The target was segregation and condensation protein B from Tissierellales, a member of a family that helps organize bacterial chromosomes. The site lay across several helices and their adjoining loops, where nonpolar side chains mingled with charged groups and exposed backbone.

Target sequence: MDERNLKSIIEGLLFAFGDPLEDKEISKVVNISVKDVNKYLQEMKVEFEEQNRGIRIIKINNSYQLSTRPEHYDFIKAVVISRNQRNLSNASLETLSIIAYKQPITKMEIDEIRGVKSDKSIETLMQRKLIREIGRLDRPGKPILYGTSDEFLKFFGIECIEDLPNIEELRKSGDKYDE

Starting minibinder, 75 residues: MSRAYLRRVREIEERQQAYRDILRQAPSLSVAELAEILAGMRADAEEEESVNPEFGEFTRAVIALLEYYREERRR

Structure prediction before any mutation:
Amino acid sequence: MDERNLKSIIEGLLFAFGDPLEDKEISKVVNISVKDVNKYLQEMKVEFEEQNRGIRIIKINNSYQLSTRPEHYDFIKAVVISRNQRNLSNASLETLSIIAYKQPITKMEIDEIRGVKSDKSIETLMQRKLIREIGRLDRPGKPILYGTSDEFLKFFGIECIEDLPNIEELRKSGDKYDE
Amino acid sequence: MSRAYLRRVREIEERQQAYRDILRQAPSLSVAELAEILAGMRADAEEEESVNPEFGEFTRAVIALLEYYREERRR
Repeated sequence: MDERNLKSIIEGLLFAFGDPLEDKEISKVVNISVKDVNKYLQEMKVEFEEQNRGIRIIKINNSYQLSTRPEHYDFIKAVVISRNQRNLSNASLETLSIIAYKQPITKMEIDEIRGVKSDKSIETLMQRKLIREIGRLDRPGKPILYGTSDEFLKFFGIECIEDLPNIEELRKSGDKYDE
Repeated sequence: MSRAYLRRVREIEERQQAYRDILRQAPSLSVAELAEILAGMRADAEEEESVNPEFGEFTRAVIALLEYYREERRR
């Protein structure tokens, strides 16, 4: 009844928006609590899976998005892919891994960890939209701080960056002693 | 695309789906278990690339994330 209509509206919002839509924004538009928004979307996620629909709901941080099913990828790819795709180099993957675990991080810090210049790797990762500029340091030169993007989360099929293993737990006392 | 090709692609996709779970589970795995999984994934990436050069990119990206974690863990 009213719940069915709300779920229908929310599905339409996700479809029309296209990009991940934050639960707070959905809450504001449909005038229900964020808690109820998340409840309905979790129910819809299960319902879409059980109905074997061609569209599924994925969660990215506090946002939701419609996506195709992974098992349909080849059919979708066959219709929509017309590009020459280049694999990411080992250097780009190394750089991506550093950013994923150490963000927010500057190019200079990446270079120090890698021992070589990362300009091309960073450029490639930016073009692939796997990383983004998340800020700049308040220092001479205003160096860019890099971090992962929502496309990174979609690429790896994880809902948030915290789904990655936490390396800070491995070395808890290090930052204390360097001051 | 041939039925055999599509079956092979589906098998690759199912295997790659499992790799997403491994990222979340890595802290609960031993160093030896991680090493074994990484060795298997490297072989899988080579197989995927033999089917289509583009298919190994995801697997190699997961390998890179797990390898970085493993190296940090071993320090």

All structures and binding outcomes here came from computed models of the complex, not from measurement. Each trial altered the current lead, meaning the best binder design so far.

The first trial swapped E to R at position 54, and the variant was predicted to perform better than the start. In the binder's third helix, the glutamate had only grazed target K77, Q85 and N87. Arginine hydrogen-bonded to the backbone of target Q85 and R86, while binder R24 gained a salt bridge to target D163. A long hydrogen-bond donor probably suited this loop well enough to offset the like charge of nearby target R128. This variant became the current lead.

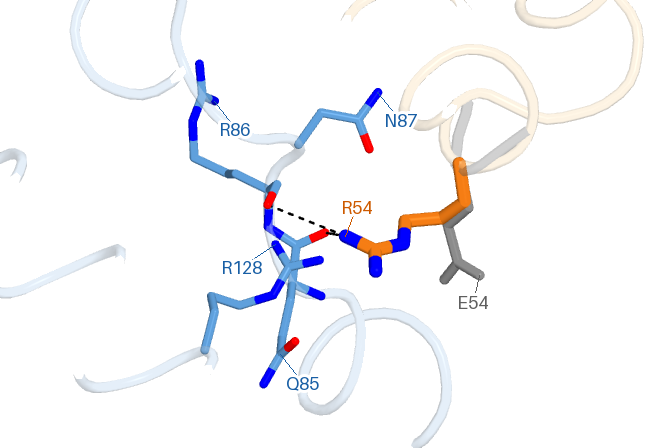
E to R at position 54 beside target Q85, R86, N87 and R128, with the old side chain gray, the new one orange and target residues blue. Here and below, any dashes link polar atoms that lie close in one sampled model; the text goes by what most predictions agree on, which may be fewer bonds.

Swapping L to A at position 6 left predicted affinity about the same. This first-helix leucine had no lasting partner, whereas alanine lay against target D74. That contact and small packing changes elsewhere brought no net benefit, and the swap was not kept.

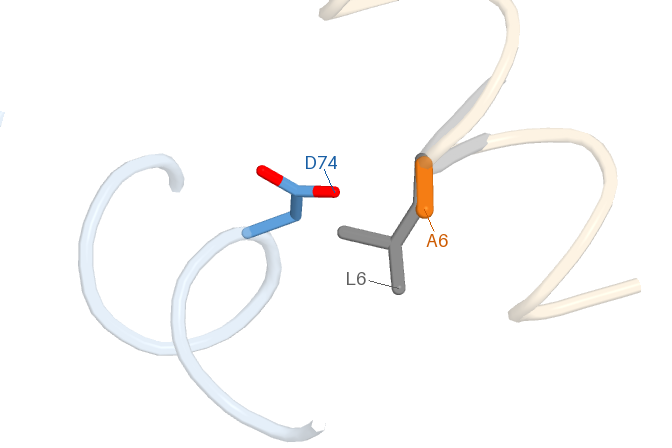
L to A at position 6, with target D74.

Applied together, S to W at position 2, Y to F at position 68 and E to D at position 72 strongly disfavored modelled binding. No reliable bound arrangement emerged. Binder S2 had been free of the target, but Y68 had rested on target S97, I98, Y101 and I167, and binder E72 on I167 too. Losing the tyrosine hydroxyl or shortening the acid may have undermined this patch.

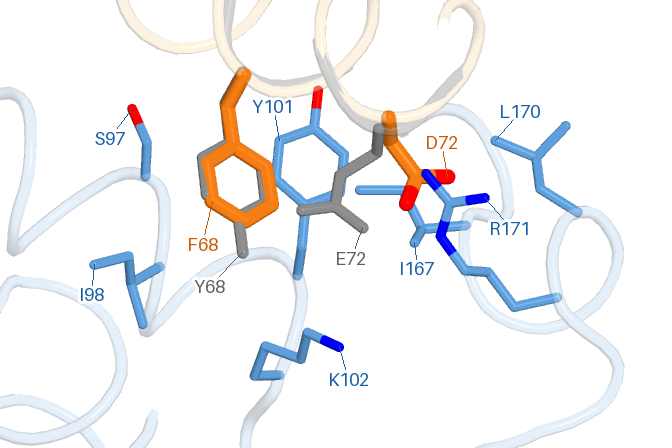
Y to F at position 68 and E to D at position 72, overlaid on the earlier pose near target S97, I98, Y101 and I167.

The computed effect of L to E at position 23, R to I at position 54 and R to P at position 73 was very unfavorable. The binder could not be placed with confidence, and each swap was suspect. Glutamate put charge where leucine had met target L164, isoleucine could not supply arginine's hydrogen bonds, and proline risked distorting the end of the third helix.

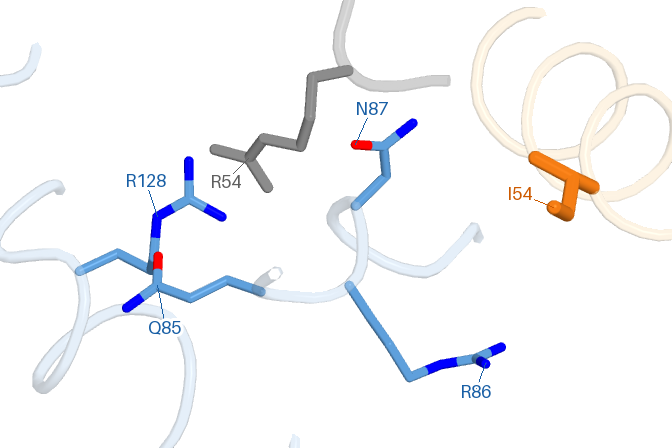
R to I at position 54, overlaid on the earlier pose near target Q85, R86, N87 and R128.

Combining P to W at position 27, R to E at position 60 and A to Y at position 64 made for a far worse predicted binder. Its placement was uncertain. Proline had fitted against target P165 and alanine against target L93, which arginine only brushed. Large rings may have crowded these close contacts, although the charge reversal could also have contributed.

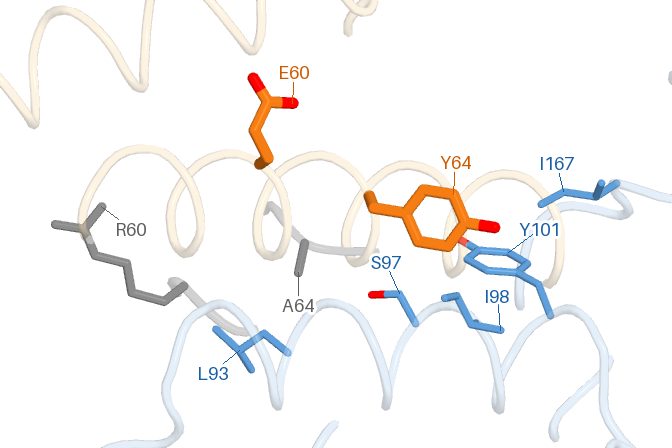
A to Y at position 64 and R to E at position 60, overlaid on the earlier pose near target L93, S97 and Y101.

A variant with R to Y at position 20, R to F at position 24 and A to L at position 64 was predicted to perform far worse than the current lead. It yielded no trustworthy complex. Binder R20 had hydrogen-bonded to the backbone of target F156, and binder R24 had paired with target D163. The rings presumably sacrificed these polar links, while leucine added bulk beside target L93.

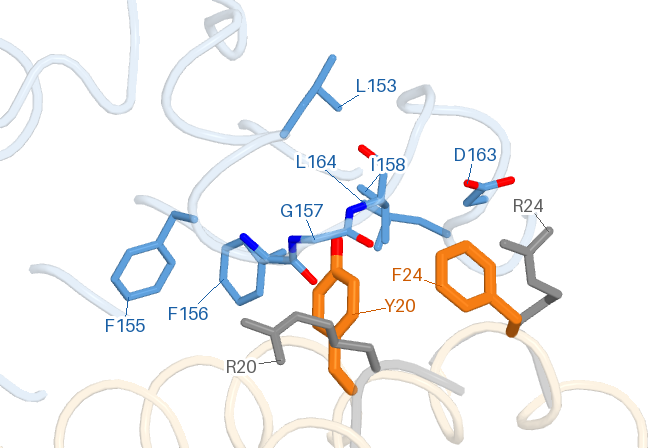
R to Y at position 20 and R to F at position 24, overlaid on the earlier pose near target F156, G157 and D163.

For E to D at position 57, the models flagged a possible affinity loss. Aspartate preserved this third-helix residue's contacts with the target: packing against N87 and L88, a hydrogen bond to the L88 backbone and a salt bridge with R128. However, binder P53 and R54 lost their hydrogen bonds to the same target loop. The shorter acid may have kept its partners at its neighbors' expense, and new polar contacts elsewhere did not compensate.

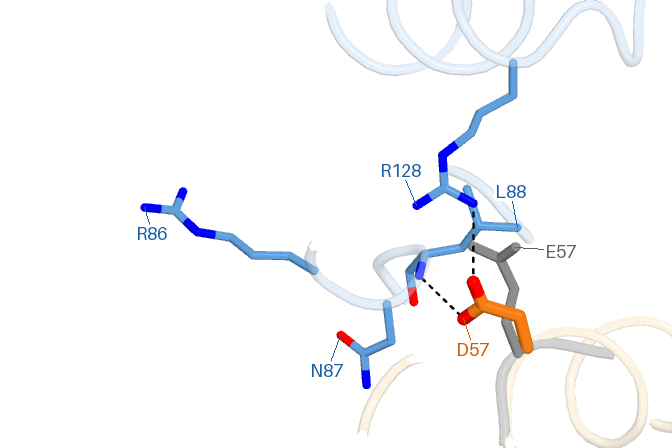
E to D at position 57, with target N87, L88 and R128.

Applied to the current lead, E to H at position 57 disfavored predicted binding. Histidine still lay against target N87 and L88 and reached F155, but the salt bridge and backbone hydrogen bond vanished. Together, the two swaps at this position suggested that both glutamate's charge and its length mattered.

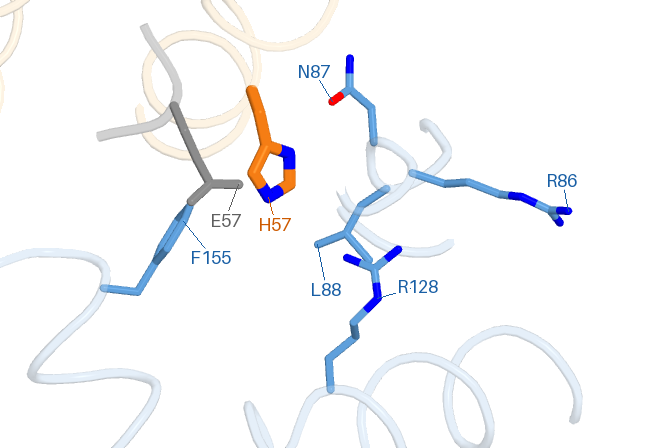
E to H at position 57, with target N87, L88, R128 and F155.

The modelled effect of S to A at position 2, R to K at position 20 and L to F at position 65 was severely unfavorable. No dependable pose remained. Binder L65 had nestled among target S97, Y101 and F156, where a rigid ring might not fit. Lysine also retained arginine's charge without its broad hydrogen-bonding group, so the cause stayed unresolved.

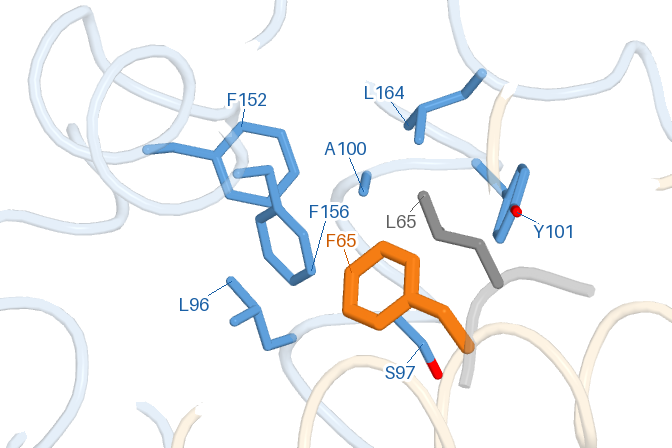
L to F at position 65, with target S97, A100, Y101 and F156.

Swapping R to W at position 20, R to H at position 54 and R to Q at position 75 made for a worse binder in the prediction. The pose shifted. Tryptophan spread over target F156, I158, D163 and L164 but lacked arginine's bond to the backbone. Histidine bonded to target N87 instead of Q85 and R86, and position 75 stayed unengaged. Broader packing apparently could not replace the backbone hydrogen bonds.

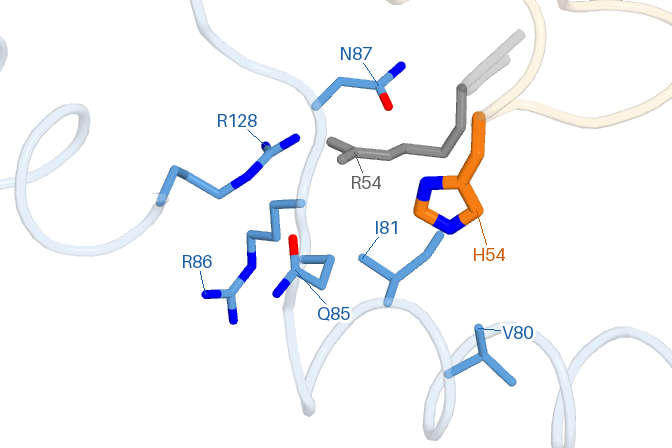
R to H at position 54, with target Q85, R86, N87 and R128.

With R to H at position 3, L to Y at position 6 and R to D at position 75, the binder was expected to perform worse. None of these residues held a steady contact with the target before or after, so the contacts did not explain the loss.

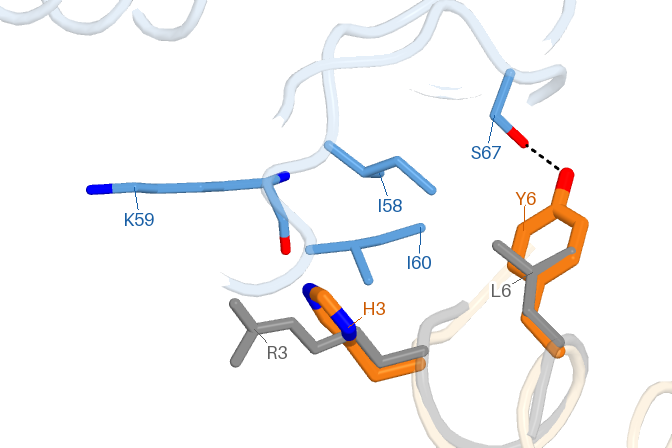
L to Y at position 6 and R to H at position 3, with target I58, K59, I60 and S67.

The trial of R to K at position 3, A to K at position 64 and R to Q at position 73 signalled a large loss of predicted affinity. Position 3 remained free, glutamine settled against target L170, and binder K64 reached target N90 and L93 but lost alanine's backbone hydrogen bond to S97. Binder R24 also lost its salt bridge. The long cation at position 64 may have disturbed the fit, though it was not tested alone.

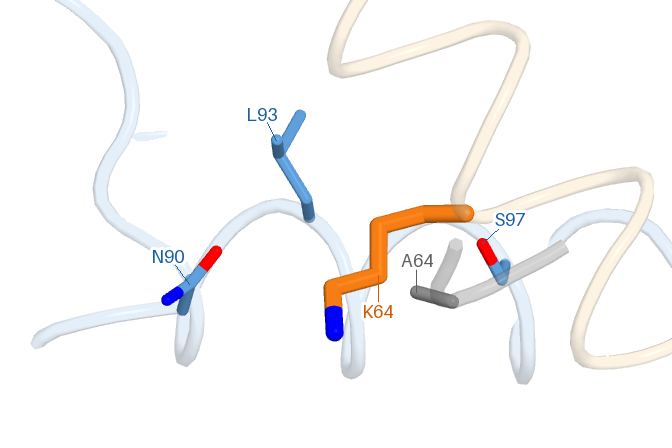
A to K at position 64, with target N90, L93 and S97.

By itself, Y to Q at position 68 sharply disfavored computed binding. The complex no longer had a well-defined geometry. Tyrosine had covered target S97, I98, Y101 and I167, a largely nonpolar surface that a smaller, flexible amide probably could not match.

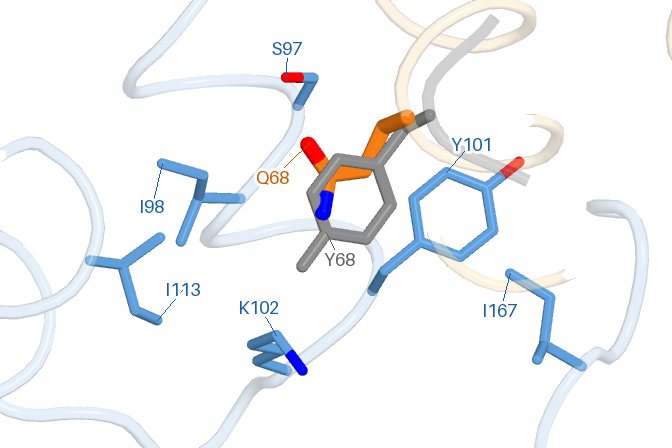
Y to Q at position 68, with target S97, I98, Y101 and I167.

The predicted effect of R to D at position 3, R to L at position 24 and A to E at position 64 was favorable. Binder D3 made no steady contact. Leucine gave up the salt bridge to target D163 but still leaned on that residue and added nonpolar I158. Glutamate stayed against target L93, without the backbone bond to S97, and binder R20 traded some packing for a hydrogen bond to the backbone of target G157. The new leucine contact or the more negative overall charge may have helped, but no swap was isolated. All three were carried into the current lead.

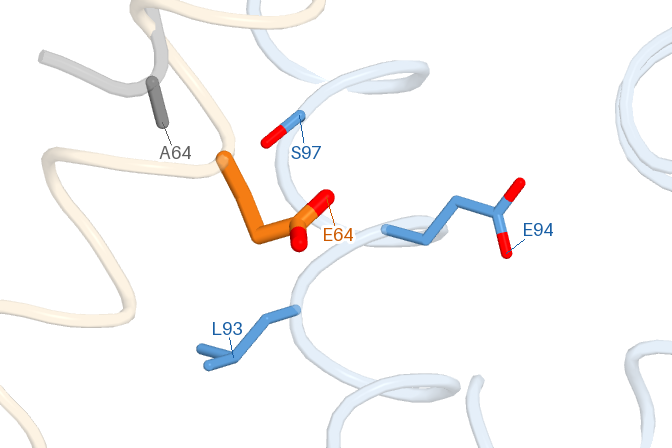
A to E at position 64, with target L93, E94 and S97.

Introducing L to F at position 23, L to Q at position 24 and F to Y at position 55 made for a worse modelled binder. Binder F23 kept target L164 and P165 and added F156 and I158. Glutamine, however, lost target I158 and merely skimmed D163, while position 55 remained out of contact. Lost packing at position 24, or crowding by the new ring beside it, could have been responsible.

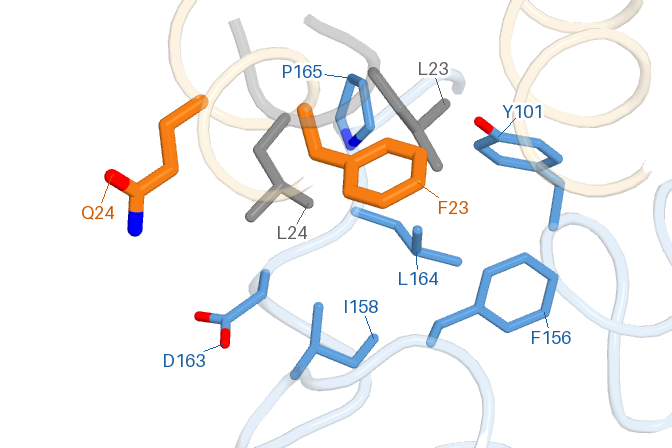
L to F at position 23 and L to Q at position 24, with target F156, I158, D163, L164 and P165.

For A to P at position 26, the prediction pointed to a steep affinity loss. Proline pressed against target P165, which alanine had scarcely reached, but binder P27 lost that contact. Hydrogen bonds from binder R20 and L65 to target F156 and Y101, respectively, also disappeared. Lacking a backbone amide hydrogen, proline plausibly distorted the end of the first helix.

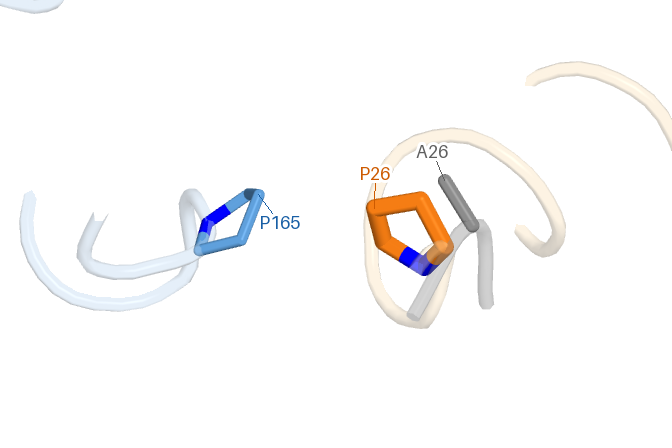
A to P at position 26, with target P165.

The best design therefore carried R to D at position 3, R to L at position 24, E to R at position 54 and A to E at position 64. It was predicted to bind far better than the start, with a confidently modelled interface.

Final sequence: MSDAYLRRVREIEERQQAYRDILLQAPSLSVAELAEILAGMRADAEEEESVNPRFGEFTRAVIELLEYYREERRR

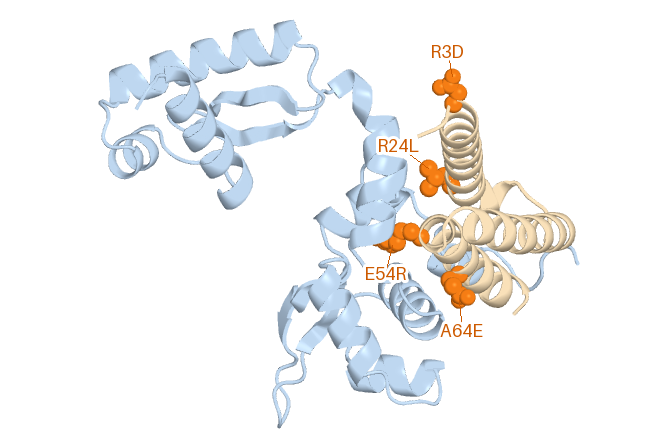
The final complex, with the target pale blue, the binder pale orange and side chains that differ from the start as orange spheres.

Overall, the predictions favored a nonpolar center on the binder's third helix: F58, A61 and V62 at the target's F155 and F156 patch, with leucine at position 65 and tyrosine at position 68 around target Y101. Beside it, they preferred arginine at position 54 for the target loop around Q85, and glutamate at position 57 for target L88 and R128. On the first helix, they favored arginine at position 20 for backbone hydrogen bonds, with binder L23, L24 and P27 along the target loop from I158 to P165. They argued against shortening or neutralizing binder E57, replacing the ring at position 68 with an amide, and placing proline at position 26. Position 64 accommodated alanine or glutamate, while the case against tyrosine, leucine and lysine there rested only on combined swaps.